Interviewer: The target is a response regulatory domain-containing protein from the Patescibacteria group.

Target sequence: MGAKKTASRKEGKGGANTLVLVVEDDKFLRDLMVQKLKREGFAVDEAMDGEEALKHAKEITPSIILLDLILPGIDGFEVLRQLKAEAKNANVPVIILSNLGQREDIEKGMSLGAADFLIKAHFTPGEIVAKVKSIVGG

Starting nanobody: QVQLQESGGGLVQAGGSLRLSCAASGYDFSKLTFGWYRQAPGKEREFVAAIETDGSTNYADSVKGRFTISRDNAKNTVYLQMNSLKPEDTAVYYCAAVEELYFATSYWGQGTQVTVSS

Backbone model:
């Protein structure tokens, strides 16, 4: 009767039918995040600013959105407000990723309906992918 | 604070090879992820290759099998070995880095010109 503590994980929960929208204006950070998500089996769409993010969210409904607050054009708080104002996106989890970490910013993001607020300097891209899995896998 | 300096660009005939170097300073080299990007005239800067802190690599499809990114932590240097060069590889090549601690943002070098003649 051997020890039977195997991880009973099936093939990844973030399969190809799960779409992540990555909203990030820094090209290298965005490319790294997209690459890691695709490696984990996610479909990935990307936006470099708030206007592009809102356009993509109107055209398709992502399963989850990674949203930077500091964006050229419309800032990330306004993007979040507009996303949540549309019925089709109201239940789409949005994880805020930001270099801003003041309590007021966190409170504002959560009050606008973010699913989580992650300070970028506290997480590697791989740890952010793990957060995505924990939210969409459930 | 991260400073990046590329070298090794130049003129090479199609089918030839070049090795680009990127010297990094101003941060713990072992805690940086590096990338190479390139920009041809009139085009947007495009991803070429990346190497993470654990040595994991990724490549653009257009360069797979021809280009190799590597890092030497003892010399604080990242390399891009470019083999079987084509005229379409002609571009300014930029080294980029991302730190994983406080104020995660990207840093960029000034670029080095690679010209592949037919």
């Amino acid at each position: 009767m051997g020890a039977k503590k195997t991880a009973s994980r099936k093939e990844g929960k973030g399969g190809a039918n799960t779409l992540v929208l990555v909203v990030e204006d820094d090209k290298f950070l965005r490319d790294l995040m997209v690459q890691k998500l695709k490696r984990e089996g996610f479909a990935v769409d990307e936006a470099m600013d708030g206007e592009e993010a809102l356009k993509h969210a109107k055209e398709i409904t992502p399963s989850i959105i990674l949203l930077d607050l500091i964006l050229p054009g419309i800032d990330g708080f306004e993007v979040l407000r507009q996303l949540k104002a549309e019925a089709k996106n109201a239940n789409v989890p949005v994880i805020i990723l930001s270099n801003l970490g003041q309590r007021e910013d966190i409170e504002k993001g959560m009050s606008l309906g973010a699913a989580d607020f992650l300070i970028k300097a506290h997480f590697t891209p791989g740890e952010i992918v793990a957060k995505v899995k924990s939210i969409v896998g459930g | 604070q991260v400073q990046l300096q590329e070298s090794g660009g130049g003129l090479v005939q199609a089918g030839g090879s070049l090795r680009l170097s990127c010297a990094a300073s101003g941060y713990d080299f072992s805690k940086l992820t590096f990338g190479w990007y390139r920009q041809a005239p009139g085009k947007e800067r495009e991803f070429v290759a990346a190497i993470e802190t654990d040595g994991s690599t990724n490549y653009a499809d257009s360069v797979k099998g021809r280009f190799t990114i590597s890092r030497d932590n003892a010399k604080n240097t990242v390399y891009l070995q470019m083999n079987s060069l084509k005229p379409e590889d002609t571009a300014v090549y930029y080294c980029a880095a991302v730190e994983e601690l406080y104020f995660a943002t990207s840093y960029w070098g000034q670029g080095t010109q690679v010209t592949v003649s037919s």

Every structure and every verdict on binding here is predicted rather than measured.

With the nanobody numbered sequentially, what does G35A+V98L+Y102S do?

Designer: It ranks lower than the start. Binder A35 packs against target F28, but L98 loses valine's contact with target L32, as does binder T33. S102 stays peripheral. Poorer coverage of that leucine may contribute, though no single mutation can be blamed.

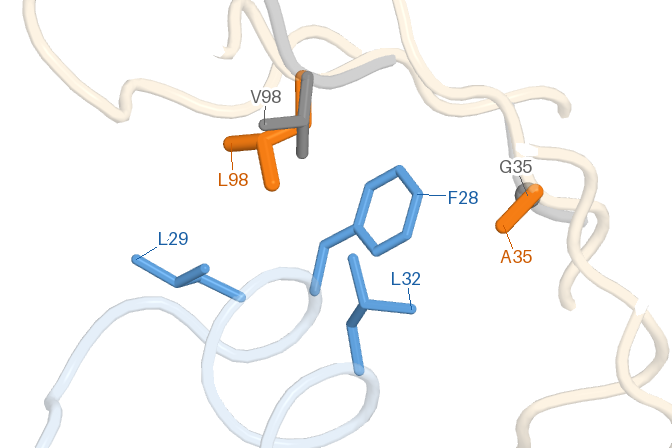
V98L and G35A beside target F28, L29 and L32, with old side chains gray, new ones orange and target residues blue. Throughout, dashed lines are the polar contacts of just the one model drawn; the discussion ignores those that don't recur across predictions.

Interviewer: What about G35S+T105L?

Designer: It is predicted to destabilize the complex greatly. S35 meets target F28 while L105 only grazes target L29. Binder T33 and A50 lose their packing, and S106 loses its backbone hydrogen bond to target D26. A side chain at 35 may crowd its neighbours.

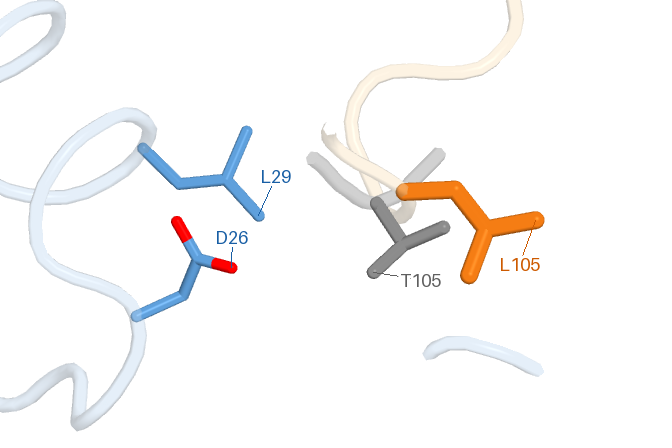
T105L beside target D26 and L29.

Interviewer: And E100A, in CDR3?

Designer: The ranking hardly moves. The glutamate only brushes target T124, and alanine makes no lasting contact. New packing by binder Y102 and F103 may offset lost polar bonds to target Q35 and K36.

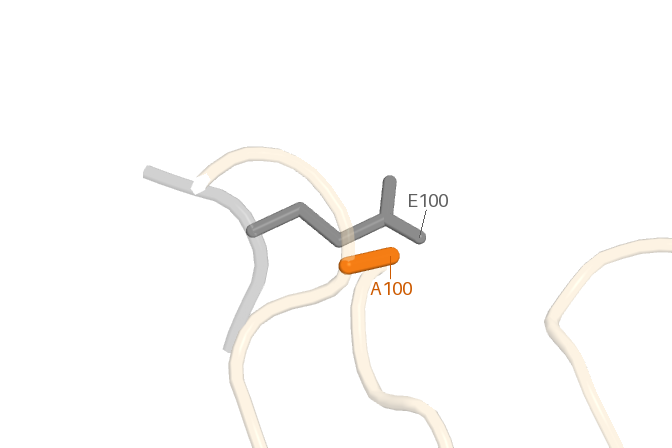
E100A, with the old binder laid onto the new pose.

Interviewer: How does L101D+Y102R fare?

Designer: It ranks higher and becomes the working design. Both charged residues sit loosely near target A121. Their neighbour F103, however, gains packing against target L29 and M33 and a backbone-to-backbone hydrogen bond with target F123, suggesting a better-seated loop.

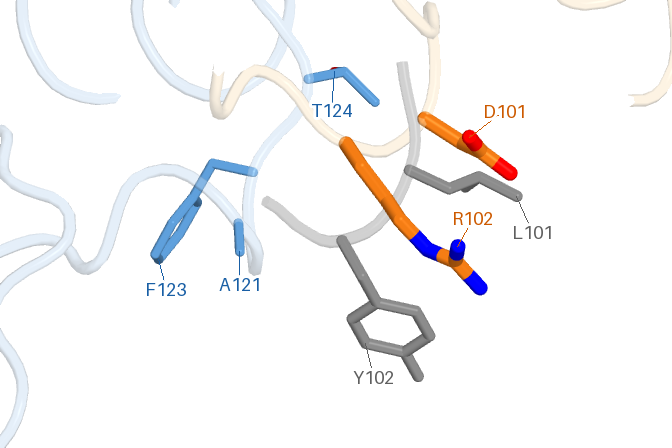
Y102R and L101D near target A121, F123 and T124, with the old binder laid onto the new pose.

Interviewer: What happens with A96W+V98A+F103Q?

Designer: This variant ranks far lower, and its placement is too uncertain to read contacts from. The original residues cover hydrophobic target side chains, including F28, L29, L32 and M33. Adding bulk at 96, trimming 98 and making 103 polar plausibly spoils that fit.

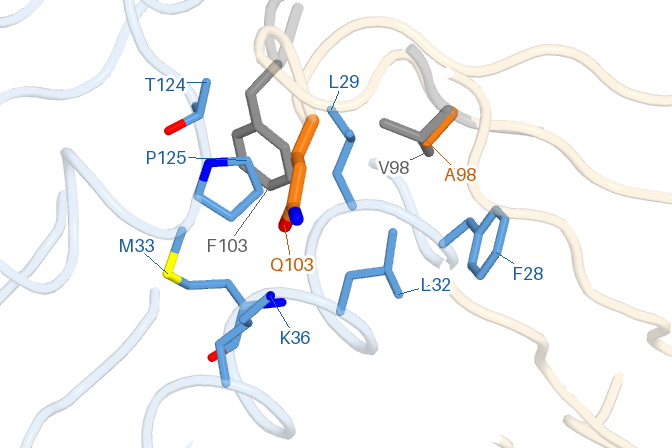
F103Q and V98A laid onto the earlier design's pose, near target F28, L29, L32, M33, K36, T124 and P125.

Interviewer: And T33S+N58K+S106N?

Designer: Strong destabilization is predicted, again without a reliable pose. In the working design, T33 rests on target L32, N58 on target Q35, and S106 hydrogen-bonds to target D26. All three sites change together, so the cause is unresolved.

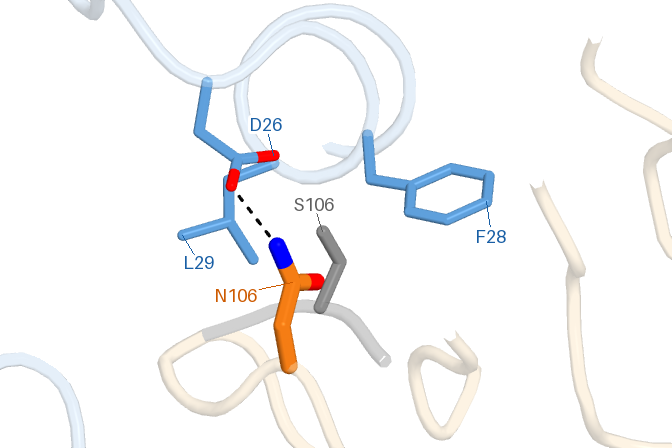
S106N beside target D26, F28 and L29.

Interviewer: What does E100V+F103L do?

Designer: It ranks far lower. Binder F103 lies against target L29, M33, P125 and I128 and bonds to the target F123 backbone, whereas L103 here packs only against target N99. Position 100 stays marginal, so leaving that hydrophobic patch is a likely cost.

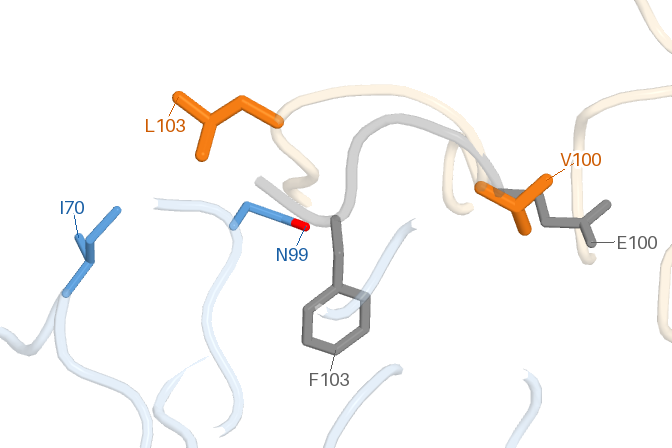
F103L and E100V with target I70 and N99, the old binder laid onto the new pose.

Interviewer: How about F34V+E52S+N58S?

Designer: The complex is predicted to be much less stable. Binder E52 gives up salt bridges to target K36 and R39, and position 58 lets go of target Q35. The serines seem too short to reach this helix, while position 34 remains peripheral.

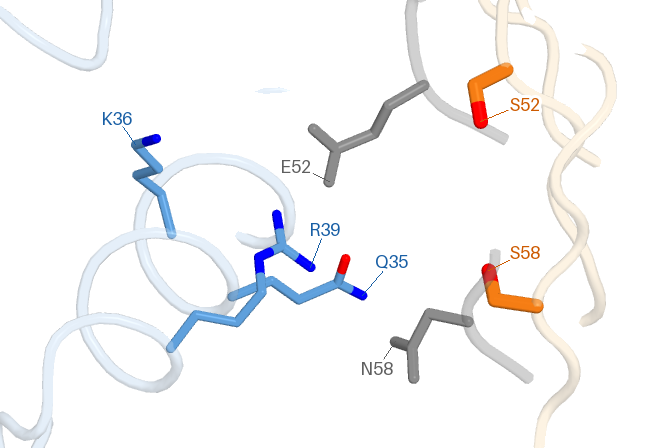
E52S and N58S with target Q35, K36 and R39.

Interviewer: And N58Y+V98L?

Designer: It ranks about level, so it isn't kept. Y58 spreads over target L32, Q35, K36 and R39 and hydrogen-bonds to that lysine. Losses may cancel this gain: binder positions 33 and 98 leave target L32, and both the salt bridge to target R39 and the backbone bond to target F123 disappear.

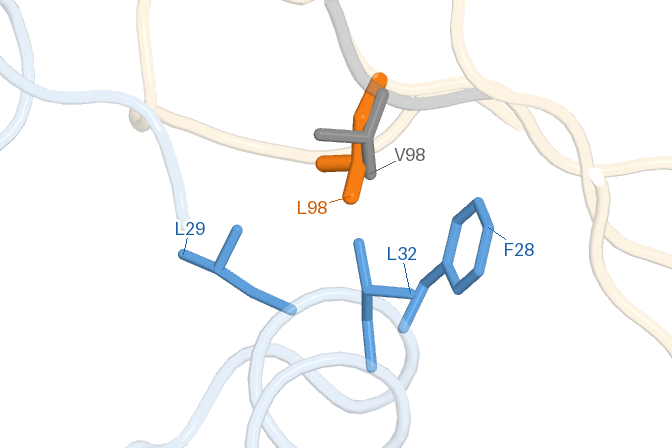
V98L beside target F28, L29 and L32.

Interviewer: What about T33I, in CDR1?

Designer: This mutation is predicted to stabilize the complex and joins the working design. Isoleucine keeps threonine's contact with target L32, which binder F103 now reaches too. Replacing a hydroxyl with hydrocarbon probably suits this greasy surface.

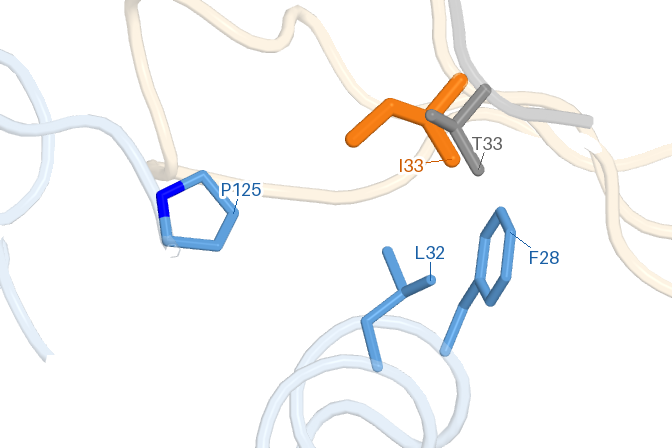
T33I beside target F28, L32 and P125.

Interviewer: What does F103L do alone?

Designer: It ranks lower. Leucine keeps target L29 and P125 and leans on target K120, F123 and T124. It loses target L32, M33 and I128, plus backbone bonds to target K120 and F123, which suggests a shallower fit in this setting.

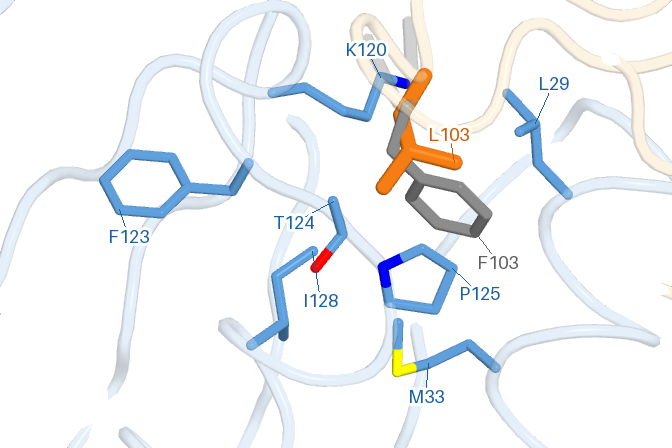
F103L among target L29, M33, K120, F123, T124, P125 and I128.

Interviewer: And A50F+A97M+F103E?

Designer: Destabilization is predicted. F50 gains broad contact with target F28, D31, L32 and Q35, and M97 stays marginal. E103 abandons the hydrophobic patch, probably because burying a charge is costly, and binder N58 loses target Q35.

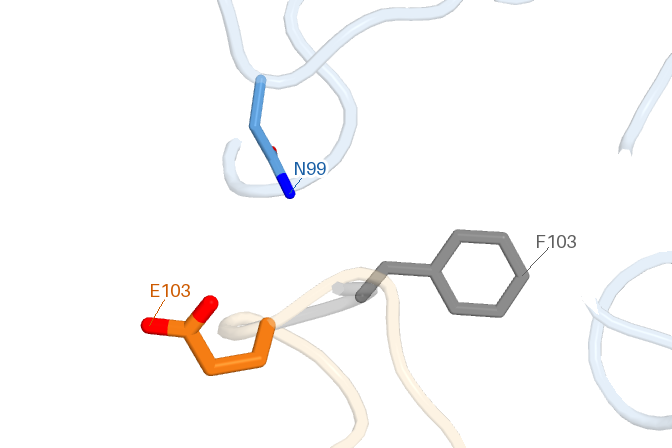
F103E near target N99, with the old binder laid onto the new pose.

Interviewer: How does I33K+D101Y+R102K compare?

Designer: It falls far down the ranking. K33 loses isoleucine's packing against target L32, K102 loosens from target A121, and Y101 makes only glancing contact. The salt bridge to target K36 also goes. Lysine at 33 may be ill suited to its nonpolar surroundings.

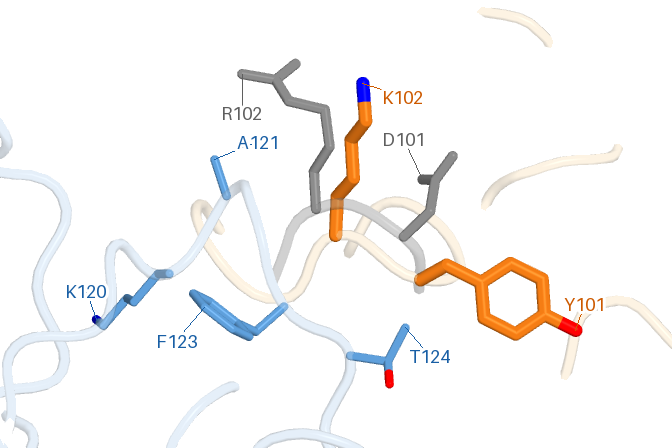
D101Y and R102K near target K120, A121, F123 and T124.

Interviewer: What about N58Y by itself?

Designer: Predicted stability is essentially unchanged, and N58 stays. Tyrosine trades a hydrogen bond to target Q35 for packing that extends to target R39, apparently an even exchange.

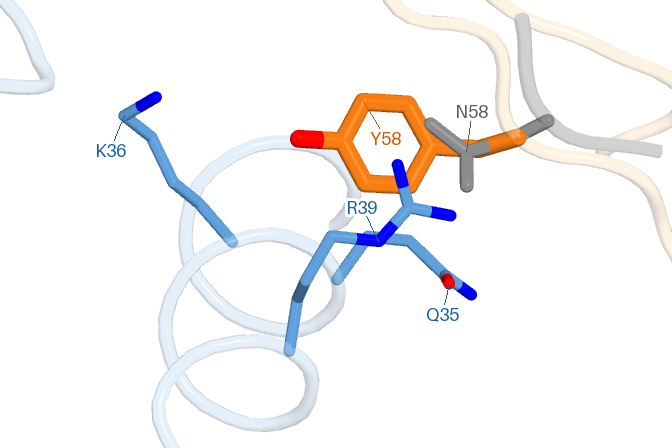
N58Y beside target Q35, K36 and R39.

Interviewer: And I33L+V98G+R102N?

Designer: That variant ranks lower. L33 still meets target L32, but glycine removes valine's packing against target F28, L29 and L32, and N102 leaves target A121. Polar bonds to target Q35 and K36 vanish too. A gap at 98 is one plausible cause.

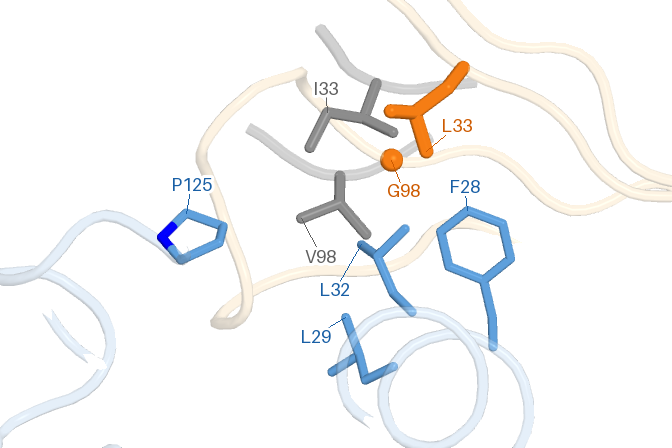
I33L and V98G with target F28, L29, L32 and P125.

Interviewer: What comes of F34I+A96Y+D101R?

Designer: It is predicted to destabilize the complex severely. R101 gains a salt bridge to target E127 and a hydrogen bond to the target H122 backbone, while I34 makes no stable contact. Binder N58 and V98 lose target Q35 and L32, respectively. Bulky Y96, still against target F28, may shift the binder.

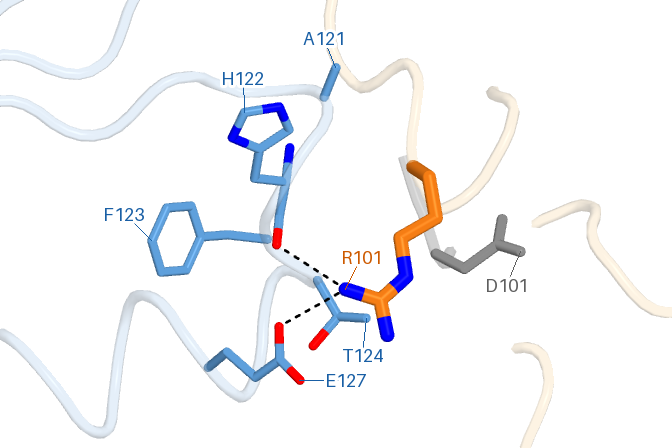
D101R with target A121, H122, F123, T124 and E127.

Interviewer: And F34M+N58D+V98I?

Designer: It ranks about the same and isn't carried forward. I98 covers target F28, L29 and L32 just as valine does, D58 still meets target Q35, and M34 remains at the fringe.

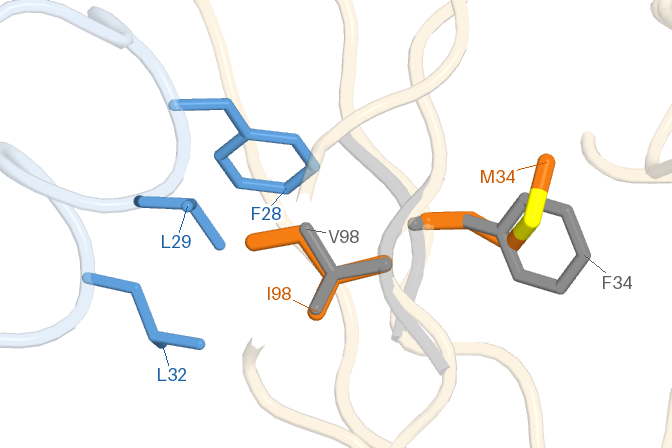
V98I and F34M near target F28, L29 and L32.

Interviewer: What does N58Y+V98L+F103L give?

Designer: It ranks higher and becomes the working design. Y58 extends from target Q35 to L32, K36 and R39, hydrogen-bonding to the lysine. L98 keeps target F28 and L29 but drops L32. L103 covers target L29, K120 and P125 without phenylalanine's backbone bonds, and binder I33 adds target F28 and P125.

Since N58Y and N58Y+V98L are neutral in their earlier settings and F103L alone ranks lower, the mutations appear to depend on one another. The contacts don't fully explain why.

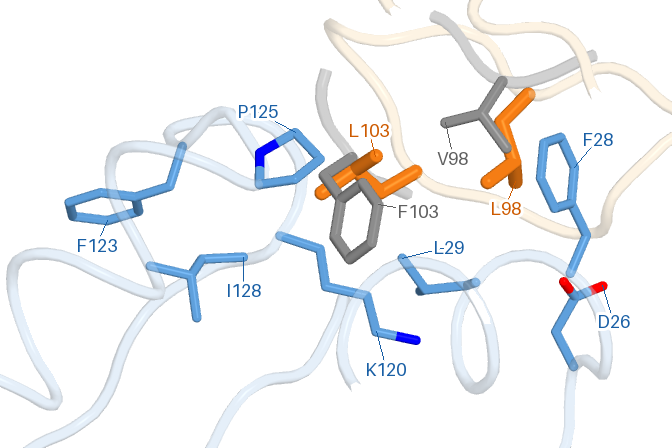
F103L and V98L among target D26, F28, L29, K120, F123, P125 and I128.

Interviewer: Which design is best overall?

Designer: The one carrying T33I+N58Y+V98L+L101D+Y102R+F103L, which ranks far higher than the start and has a confidently predicted interface.

Final sequence: QVQLQESGGGLVQAGGSLRLSCAASGYDFSKLIFGWYRQAPGKEREFVAAIETDGSTYYADSVKGRFTISRDNAKNTVYLQMNSLKPEDTAVYYCAALEEDRLATSYWGQGTQVTVSS

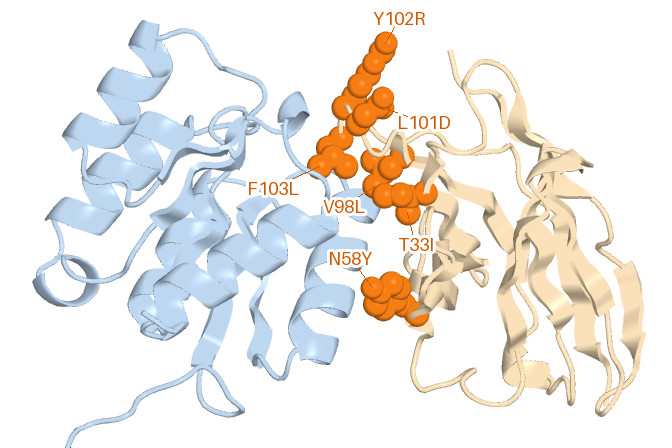
The whole final complex, with the target pale blue, the binder pale orange and side chains that differ from the start as orange spheres.

Interviewer: What does this target want from a binder?

Designer: The predictions favor hydrophobic cover over target F28, L29, L32 and P125. The binder supplies it with isoleucine at 33, an aliphatic side chain at 98, and phenylalanine at 103, or leucine there when Y58 and L98 accompany it. Binder G35 and A96 are best left small beside target F28, and D101 with R102 is favored as a pair at the edge.

Polar contacts surround that core: binder S106 bonds to target D26, binder Y37 to target D31, and binder E52 and Y58 to target K36.

The predictions disfavor variants with lysine at 33, large aromatics at 96, tiny residues at 98, polar or charged residues at 103, or serines at both 52 and 58. Those warnings all come from combined mutations, so each is an inference.